Engineer: The target is a response regulator from Plastoroseomonas hellenica: MIHAQTPARRWDDRTRDGRGVHFGRTEHMTRDRPERATVLVVEDEWLIATAIAHDLQSLDCRVLGPAPSVAVARALLEDEVPQAALLDIRLGRETVFALADLLADRKVPFAFLTAFTRDDLPPRFADCPLLTKPLGGGALKAEVAALLWP

The starting minibinder is: DDLRRILRDFQEIMYDLMQILFDLYQSVVADDDDGDDDSRVAARMLERLFRTLESVYRFIIDFLLRRIEADQ

Here is the predicted structure of the unmutated complex.
């Protein structure tokens, strides 16, 4: 029975799709594979949020959201706690600071995003990381790494 | 509950769609070095599509959030 193995991955008539399709089913998760870090993105401009999420995926991060408002972000946080967050300071007419307080209480590290103008931060956030939009890929990568692996 | 799951699933679908359109837009803009009017028209049409989809997205998200808040 030594030569019982055939290259069954080419085609197999036992499937309805019968075209020799074999896909890897990961029946067991290996414990030596690192899990992807999940990063919450809160940004009300959809195209900017999409670009940030695209850059995070190139860093092998899973994106929670992007959320266009504090309300959407809070709803997402009911089911999952991210490893880090990127928070646009101004979300239309509201600010992100109440959400930042929630994340601080949960010990989730975060950085603020701002347009090319510097916004005043409340004193409790004066030392928090701040990134200027538009985000260069290098600046985003460095800050995300610092948040995830301080 | 089911409403938060629907919100999350809708978010994923719209984000996936947006990624596809973003890639298409980047392709159209990258090919505009020919100075082709058709490329500029296509880019403007895609920008209008983005804005329309964003309006639909915000409407549905606002609706789902109000339903979630009403259930609490």
């Amino acid at each position: 029975m030594i030569h019982a193995q055939t290259p069954a991955r080419r085609w197999d008539d036992r499937t309805r799709d019968g075209r020799g399709v074999h896909f890897g089913r990961t029946e067991h998760m290996t414990r030596d594979r690192p899990e992807r870090a999940t990063v919450l993105v809160v940004e009300d401009e959809w195209l900017i949020a999409t670009a940030i999420a695209h850059d995070l995926q190139s860093l092998d991060c899973r994106v929670l959201g992007p959320a266009p408002s504090v309300a959407v972000a809070r709803a997402l946080l009911e089911d999952e706690v991210p490893q880090a967050a990127l928070l646009d300071i101004r979300l239309g007419r509201e600010t992100v600071f109440a959400l930042a307080d929630l994340l601080a209480d949960r010990k989730v590290p975060f950085a603020f995003l701002t347009a090319f103008t510097r916004d005043d931060l409340p004193p409790r956030f004066a030392d928090c990381p701040l990134l200027t939009k538009p985000l260069g890929g290098g600046a985003l990568k460095a800050e995300v790494a610092a948040l995830l692996w301080p | 509950d089911d409403l938060r799951r629907i919100l999350r699933d809708f978010q994923e679908i719209m984000y996936d769609l947006m990624q596809i359109l973003f890639d298409l837009y980047q392709s159209v803009v990258a090919d505009d070095d020919d100075g082709d009017d058709d490329s500029r028209v296509a880019a403007r049409m895609l920008e209008r599509l983005f804005r329309t989809l964003e309006s639909v997205y915000r409407f549905i998200i606002d609706f789902l959030l109000r339903r979630i808040e009403a259930d609490q």

Analyst: All structures and effects on binding here are computed, not measured.

Engineer: Is the Y57N variant, in the binder's second helix, worth pursuing for binding?

Analyst: The starting design has no reliable placement, so Y57 has no assignable contacts. Predicted binding is about unchanged, and the placement stays uncertain. The start remains the baseline.

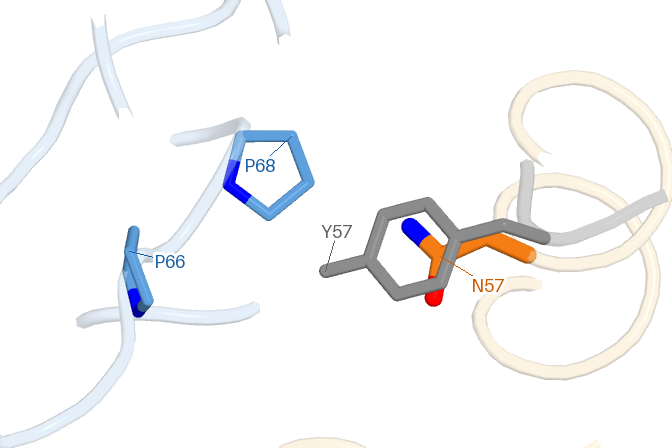
Y57N near target P66 and P68, with the old side chain gray, the new one orange and target residues blue. Only one of the repeated predictions is pictured each time, with dashes for its possible hydrogen bonds; the text follows the consensus of the predictions, so the two can differ.

Engineer: Does L53M, in the same unplaced helix, bind more tightly than the baseline?

Analyst: No, about as tightly in the prediction. The binder still finds no definite position, and leucine stays.

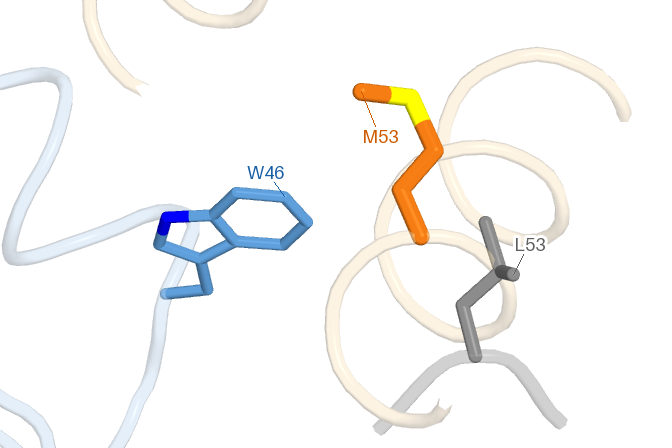
L53M near target W46.

Engineer: Consider Q26L in the first helix with L65I in the second, both without assigned contacts. Do they raise, lower or preserve binding?

Analyst: They raise predicted binding and become the baseline. The binder now docks, with I65 against target A71 and V72 and L26 grazing target H54. Nonpolar contact may help seat it, though neither replacement can be credited alone.

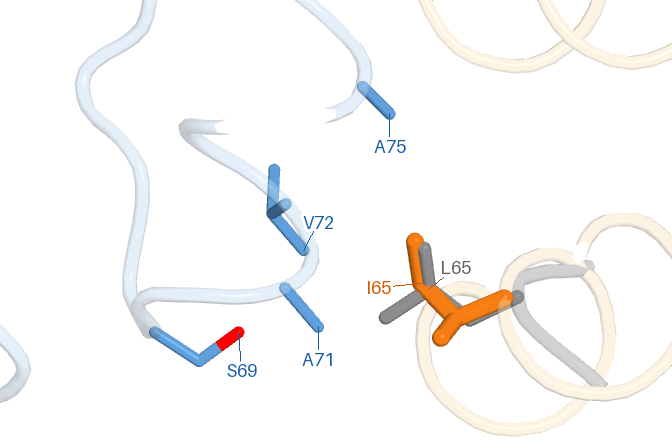
L65I near target A71, V72 and A75.

Engineer: First-helix M18 rests on target W46. Is M18S worth pursuing?

Analyst: Yes, it is predicted to bind better and is kept. Serine touches target W46 and T50 and hydrogen-bonds to T50, while binder F50 gains contact with W46. A small polar residue probably leaves more room around that bulky ring.

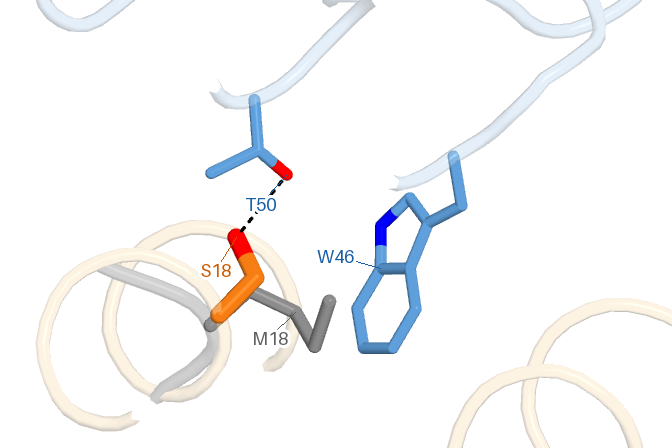
M18S near target W46 and T50, with the old binder laid onto the new pose.

Engineer: Second-helix E54 also lies against target W46. Does E54R bind more tightly?

Analyst: No, less tightly as modelled, so glutamate stays. Arginine retains that contact and forms a salt bridge with target E45, while binder R58 meets target P68. These gains don't explain the decline.

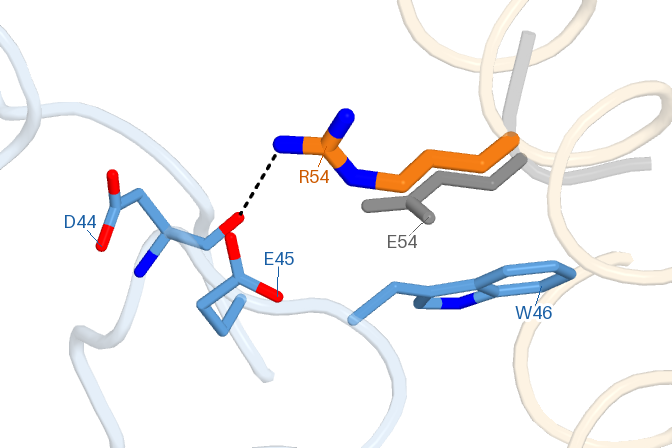
E54R near target D44, E45 and W46.

Engineer: Consider E54M with I65W, changing the residues on target W46 and on A71 and V72. What happens to binding?

Analyst: It falls sharply in the prediction, and both are dropped. The binder loses its reliable placement. Tryptophan may be too bulky, or the lost carboxylate may matter, but the effects aren't separated.

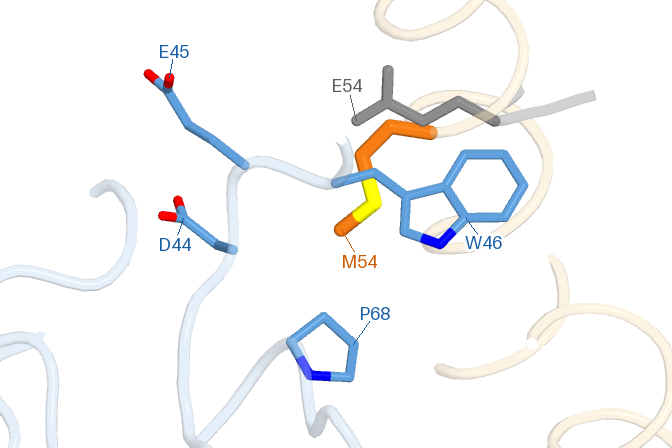
E54M near target D44, E45, W46 and P68.

Engineer: First-helix E12 has no lasting contact, and E54 touches target W46. Is E12R with E54D worth pursuing?

Analyst: No, predicted binding is far worse. D54 still touches the tryptophan, but R12 sits near target R62, and binder R4 loses target A75, E78 and its salt bridge to D79. Repulsion between the arginines could contribute, as could aspartate's shorter reach.

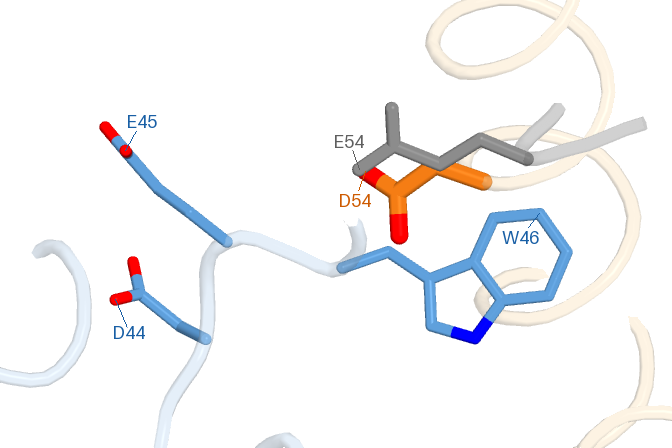
E54D near target D44, E45 and W46.

Engineer: First-helix D9 makes no consistent target contact. Does D9P bind more tightly than the baseline?

Analyst: No, it is expected to bind less tightly. Proline adds no contact, and binder R4 loses target E78 and the D79 salt bridge. Lacking a backbone amide hydrogen, proline probably disturbs the helix.

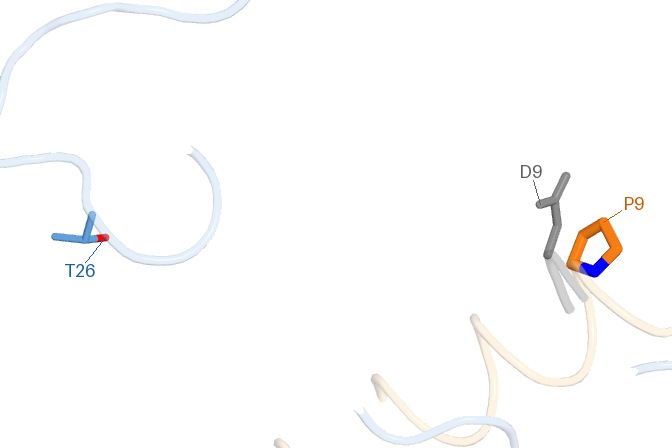
D9P with target T26.

Engineer: Consider F22Y, where the first helix nestles against target L47, T50, A51 and H54. Does it raise, lower or preserve binding?

Analyst: It roughly preserves predicted binding. Tyrosine meets the same residues, suggesting the shared ring is what counts. Binder R58 gains target P68, and binder R4 loses target A75. The baseline keeps phenylalanine.

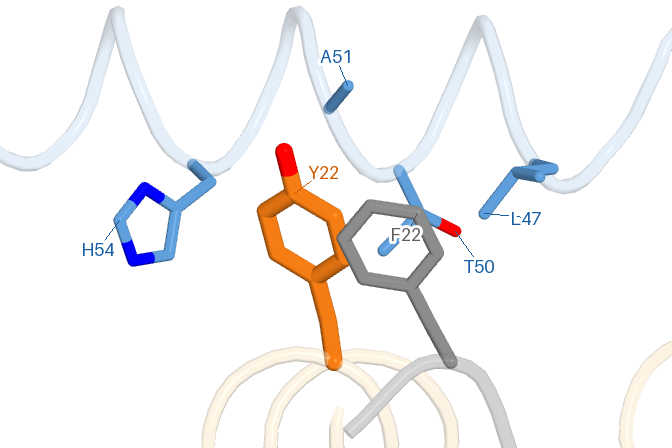
F22Y near target L47, T50, A51 and H54.

Engineer: Binder R8 touches target L76, D23 hydrogen-bonds to target H54, and L53 touches target W46. Is R8L with D23L and L53Y worth pursuing?

Analyst: No, it is predicted to bind worse. L8 touches target A75 and L76, and Y53 keeps the tryptophan, but L23 only brushes H54. Binder Q11 and R58 gain polar bonds to target G65 and D44, while binder R4, Q19 and I65 lose contacts. The missing H54 hydrogen bond is one possible cause.

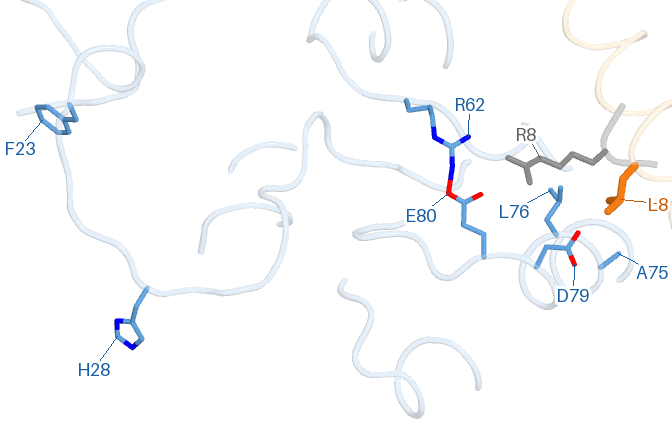
R8L near target A75, L76, D79 and E80.

Engineer: Does E54A, trimming the binder side chain on target W46, bind more tightly?

Analyst: No, far less tightly by prediction, with no dependable docking. Alongside the arginine result, this suggests the position needs glutamate's particular reach and charge.

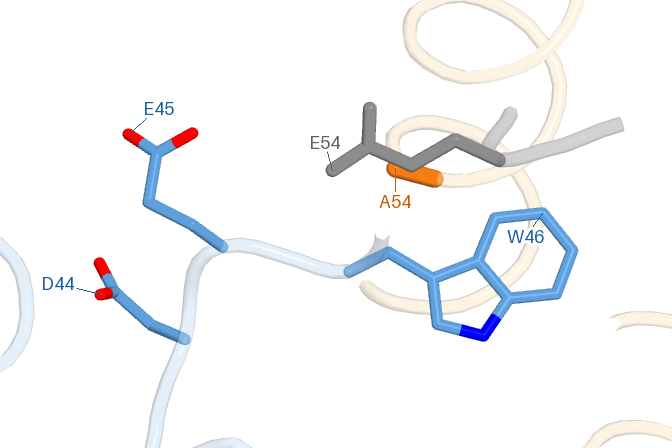
E54A near target D44, E45 and W46.

Engineer: Second-helix R58 hydrogen-bonds to the backbone of target D44. Does R58N raise, lower or preserve binding?

Analyst: Modelled binding is about preserved. Asparagine holds no regular contact, so that bond seems dispensable. The baseline stays as it is.

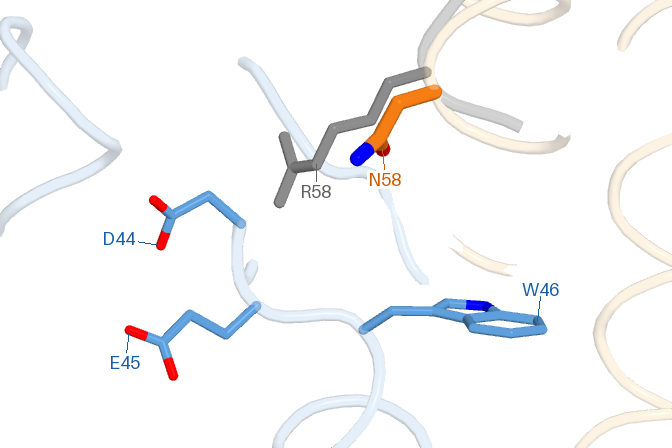
R58N near target D44, E45 and W46.

Engineer: First-helix Q19 touches target H54 and hydrogen-bonds to the backbone of target T50. Is Q19M worth pursuing?

Analyst: Yes, predicted binding improves, and it carries forward. Methionine lies along target A53, H54 and Q57. Binder L7 and Y15 gain target L76 and T50 respectively, while binder M14 leaves target W46. Broader nonpolar packing probably outweighs the lost hydrogen bond.

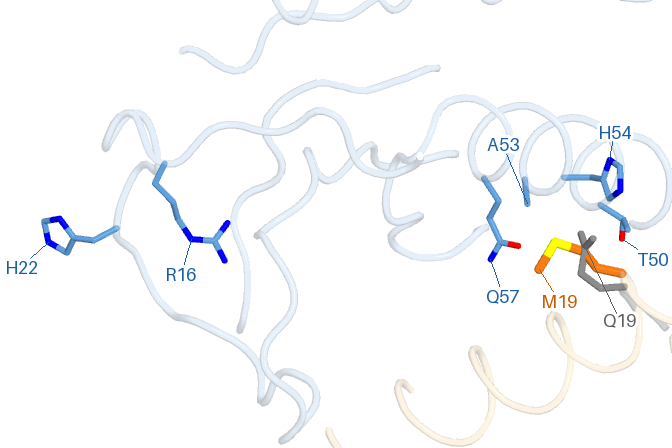
Q19M near target T50, A53, H54 and Q57.

Engineer: In the same helix, Q11 hydrogen-bonds to the backbone of target P66, and E12 now forms a salt bridge with target R62. Does Q11T with E12D bind more tightly?

Analyst: Yes, more tightly as computed, making this the baseline. T11 sits against target G65, and D12 skims target V63 and G65, though binder R8 loses its salt bridge to target D79. Shorter side chains may fit this stretch better, but their individual shares are unknown.

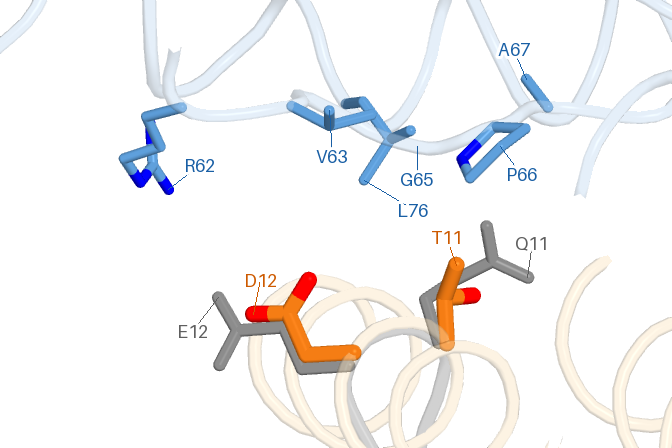
Q11T and E12D near target R62, V63, G65 and P66.

Engineer: Consider Y57N, I61S and R67K in the second helix. Y57 rests on target W46 and P68, I61 grazes target V72, and R67 has no stable partner. How does binding respond?

Analyst: It rises in the prediction, and all three are kept. N57 retains tyrosine's partners, S61 brushes target P68 and V72, and K67 stays free. Binder R8 regains target D79, M14 regains target W46, and Y15 trades W46 for target A53, while binder R4 and L7 lose contacts. Smaller residues may let the helices resettle. Y57N alone is neutral in the undocked start, so its part here is unclear.

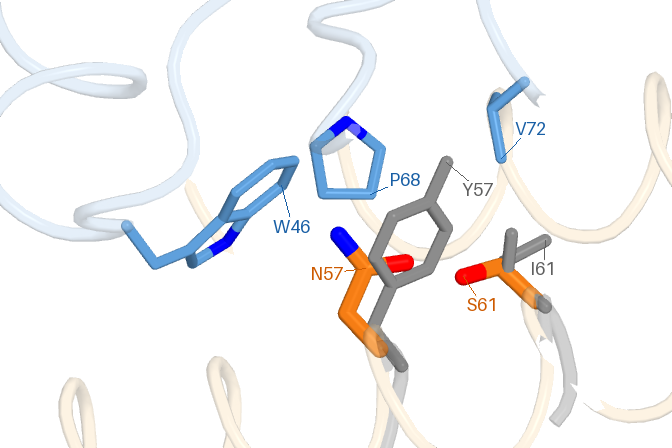
Y57N and I61S near target W46, P68 and V72, with the old binder laid onto the new pose.

Engineer: In the first helix, M14 touches target W46, M19 spans target A53, H54 and Q57, and A30 has no firm contact. Is M14A with M19Q and A30L worth pursuing?

Analyst: No, predicted binding is far worse. A14 still touches the tryptophan, Q19 returns to target H54 and the T50 backbone, and L30 finds no partner. Binder Y15 gains target Q57 and P66, but binder S18 swaps a hydrogen bond to W46 for simple packing, and binder E54 loses target E45. Undoing Q19M probably accounts for part of the drop.

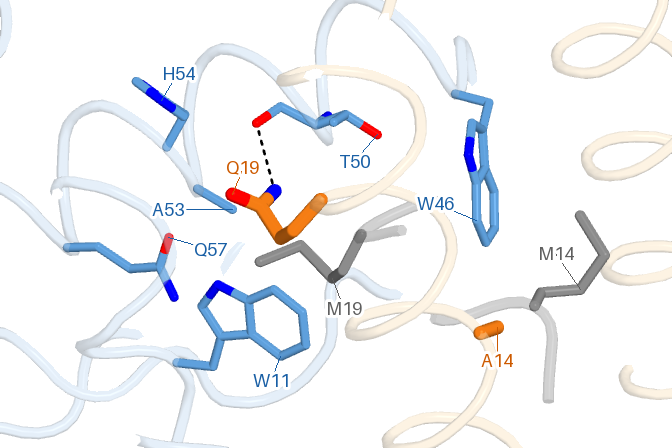
M19Q and M14A near target W46, T50, A53, H54 and Q57.

Engineer: Binder F22 still sits on target L47, T50, A51 and H54. Does F22Y bind more tightly than this baseline?

Analyst: No, again about as tightly by prediction. Its partners are the same, and the hydroxyl seems to add nothing, so phenylalanine stays.

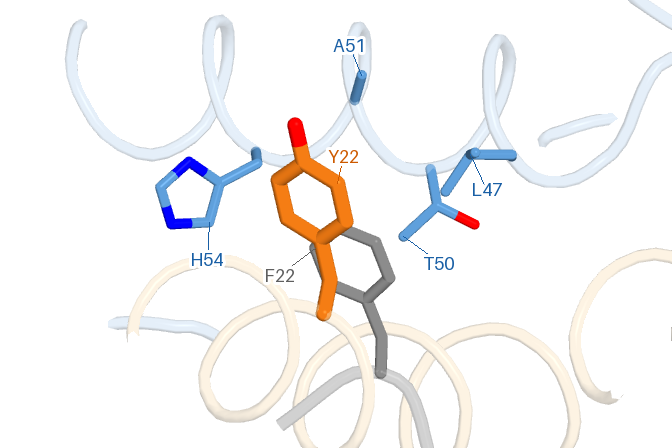
F22Y beside target L47, T50, A51 and H54.

Engineer: Which design comes out best?

Analyst: The one carrying Q11T, E12D, M18S, Q19M, Q26L, Y57N, I61S, L65I and R67K, predicted to bind far better than the start, with a confidently modelled interface: DDLRRILRDFTDIMYDLSMILFDLYLSVVADDDDGDDDSRVAARMLERLFRTLESVNRFISDFLIRKIEADQ

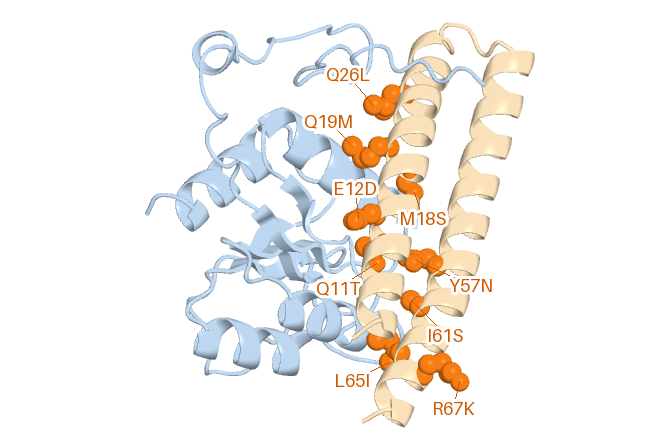
The final complex, with the target pale blue, the binder pale orange and side chains that differ from the start as orange spheres.

Engineer: What does this target want from a binder?

Analyst: The predictions favor surrounding target W46 with binder M14, F50, L53, E54 and N57, plus a small hydrogen-bonding serine at 18. Binder 54 does best as glutamate, perhaps because it hydrogen-bonds to the W46 backbone in the final model.

Along that target helix, they favor methionine at binder 19 and an aromatic ring at 22, with Y15 against target A53 and V63 and D23 hydrogen-bonded to target H54. Farther out, T11 meets target G65, I65 covers target A71 and V72, and R8 pairs with target D79, though no variant isolates these three.

They disfavor replacing binder E54, putting proline in the first helix and, less certainly, placing a positive charge beside target R62.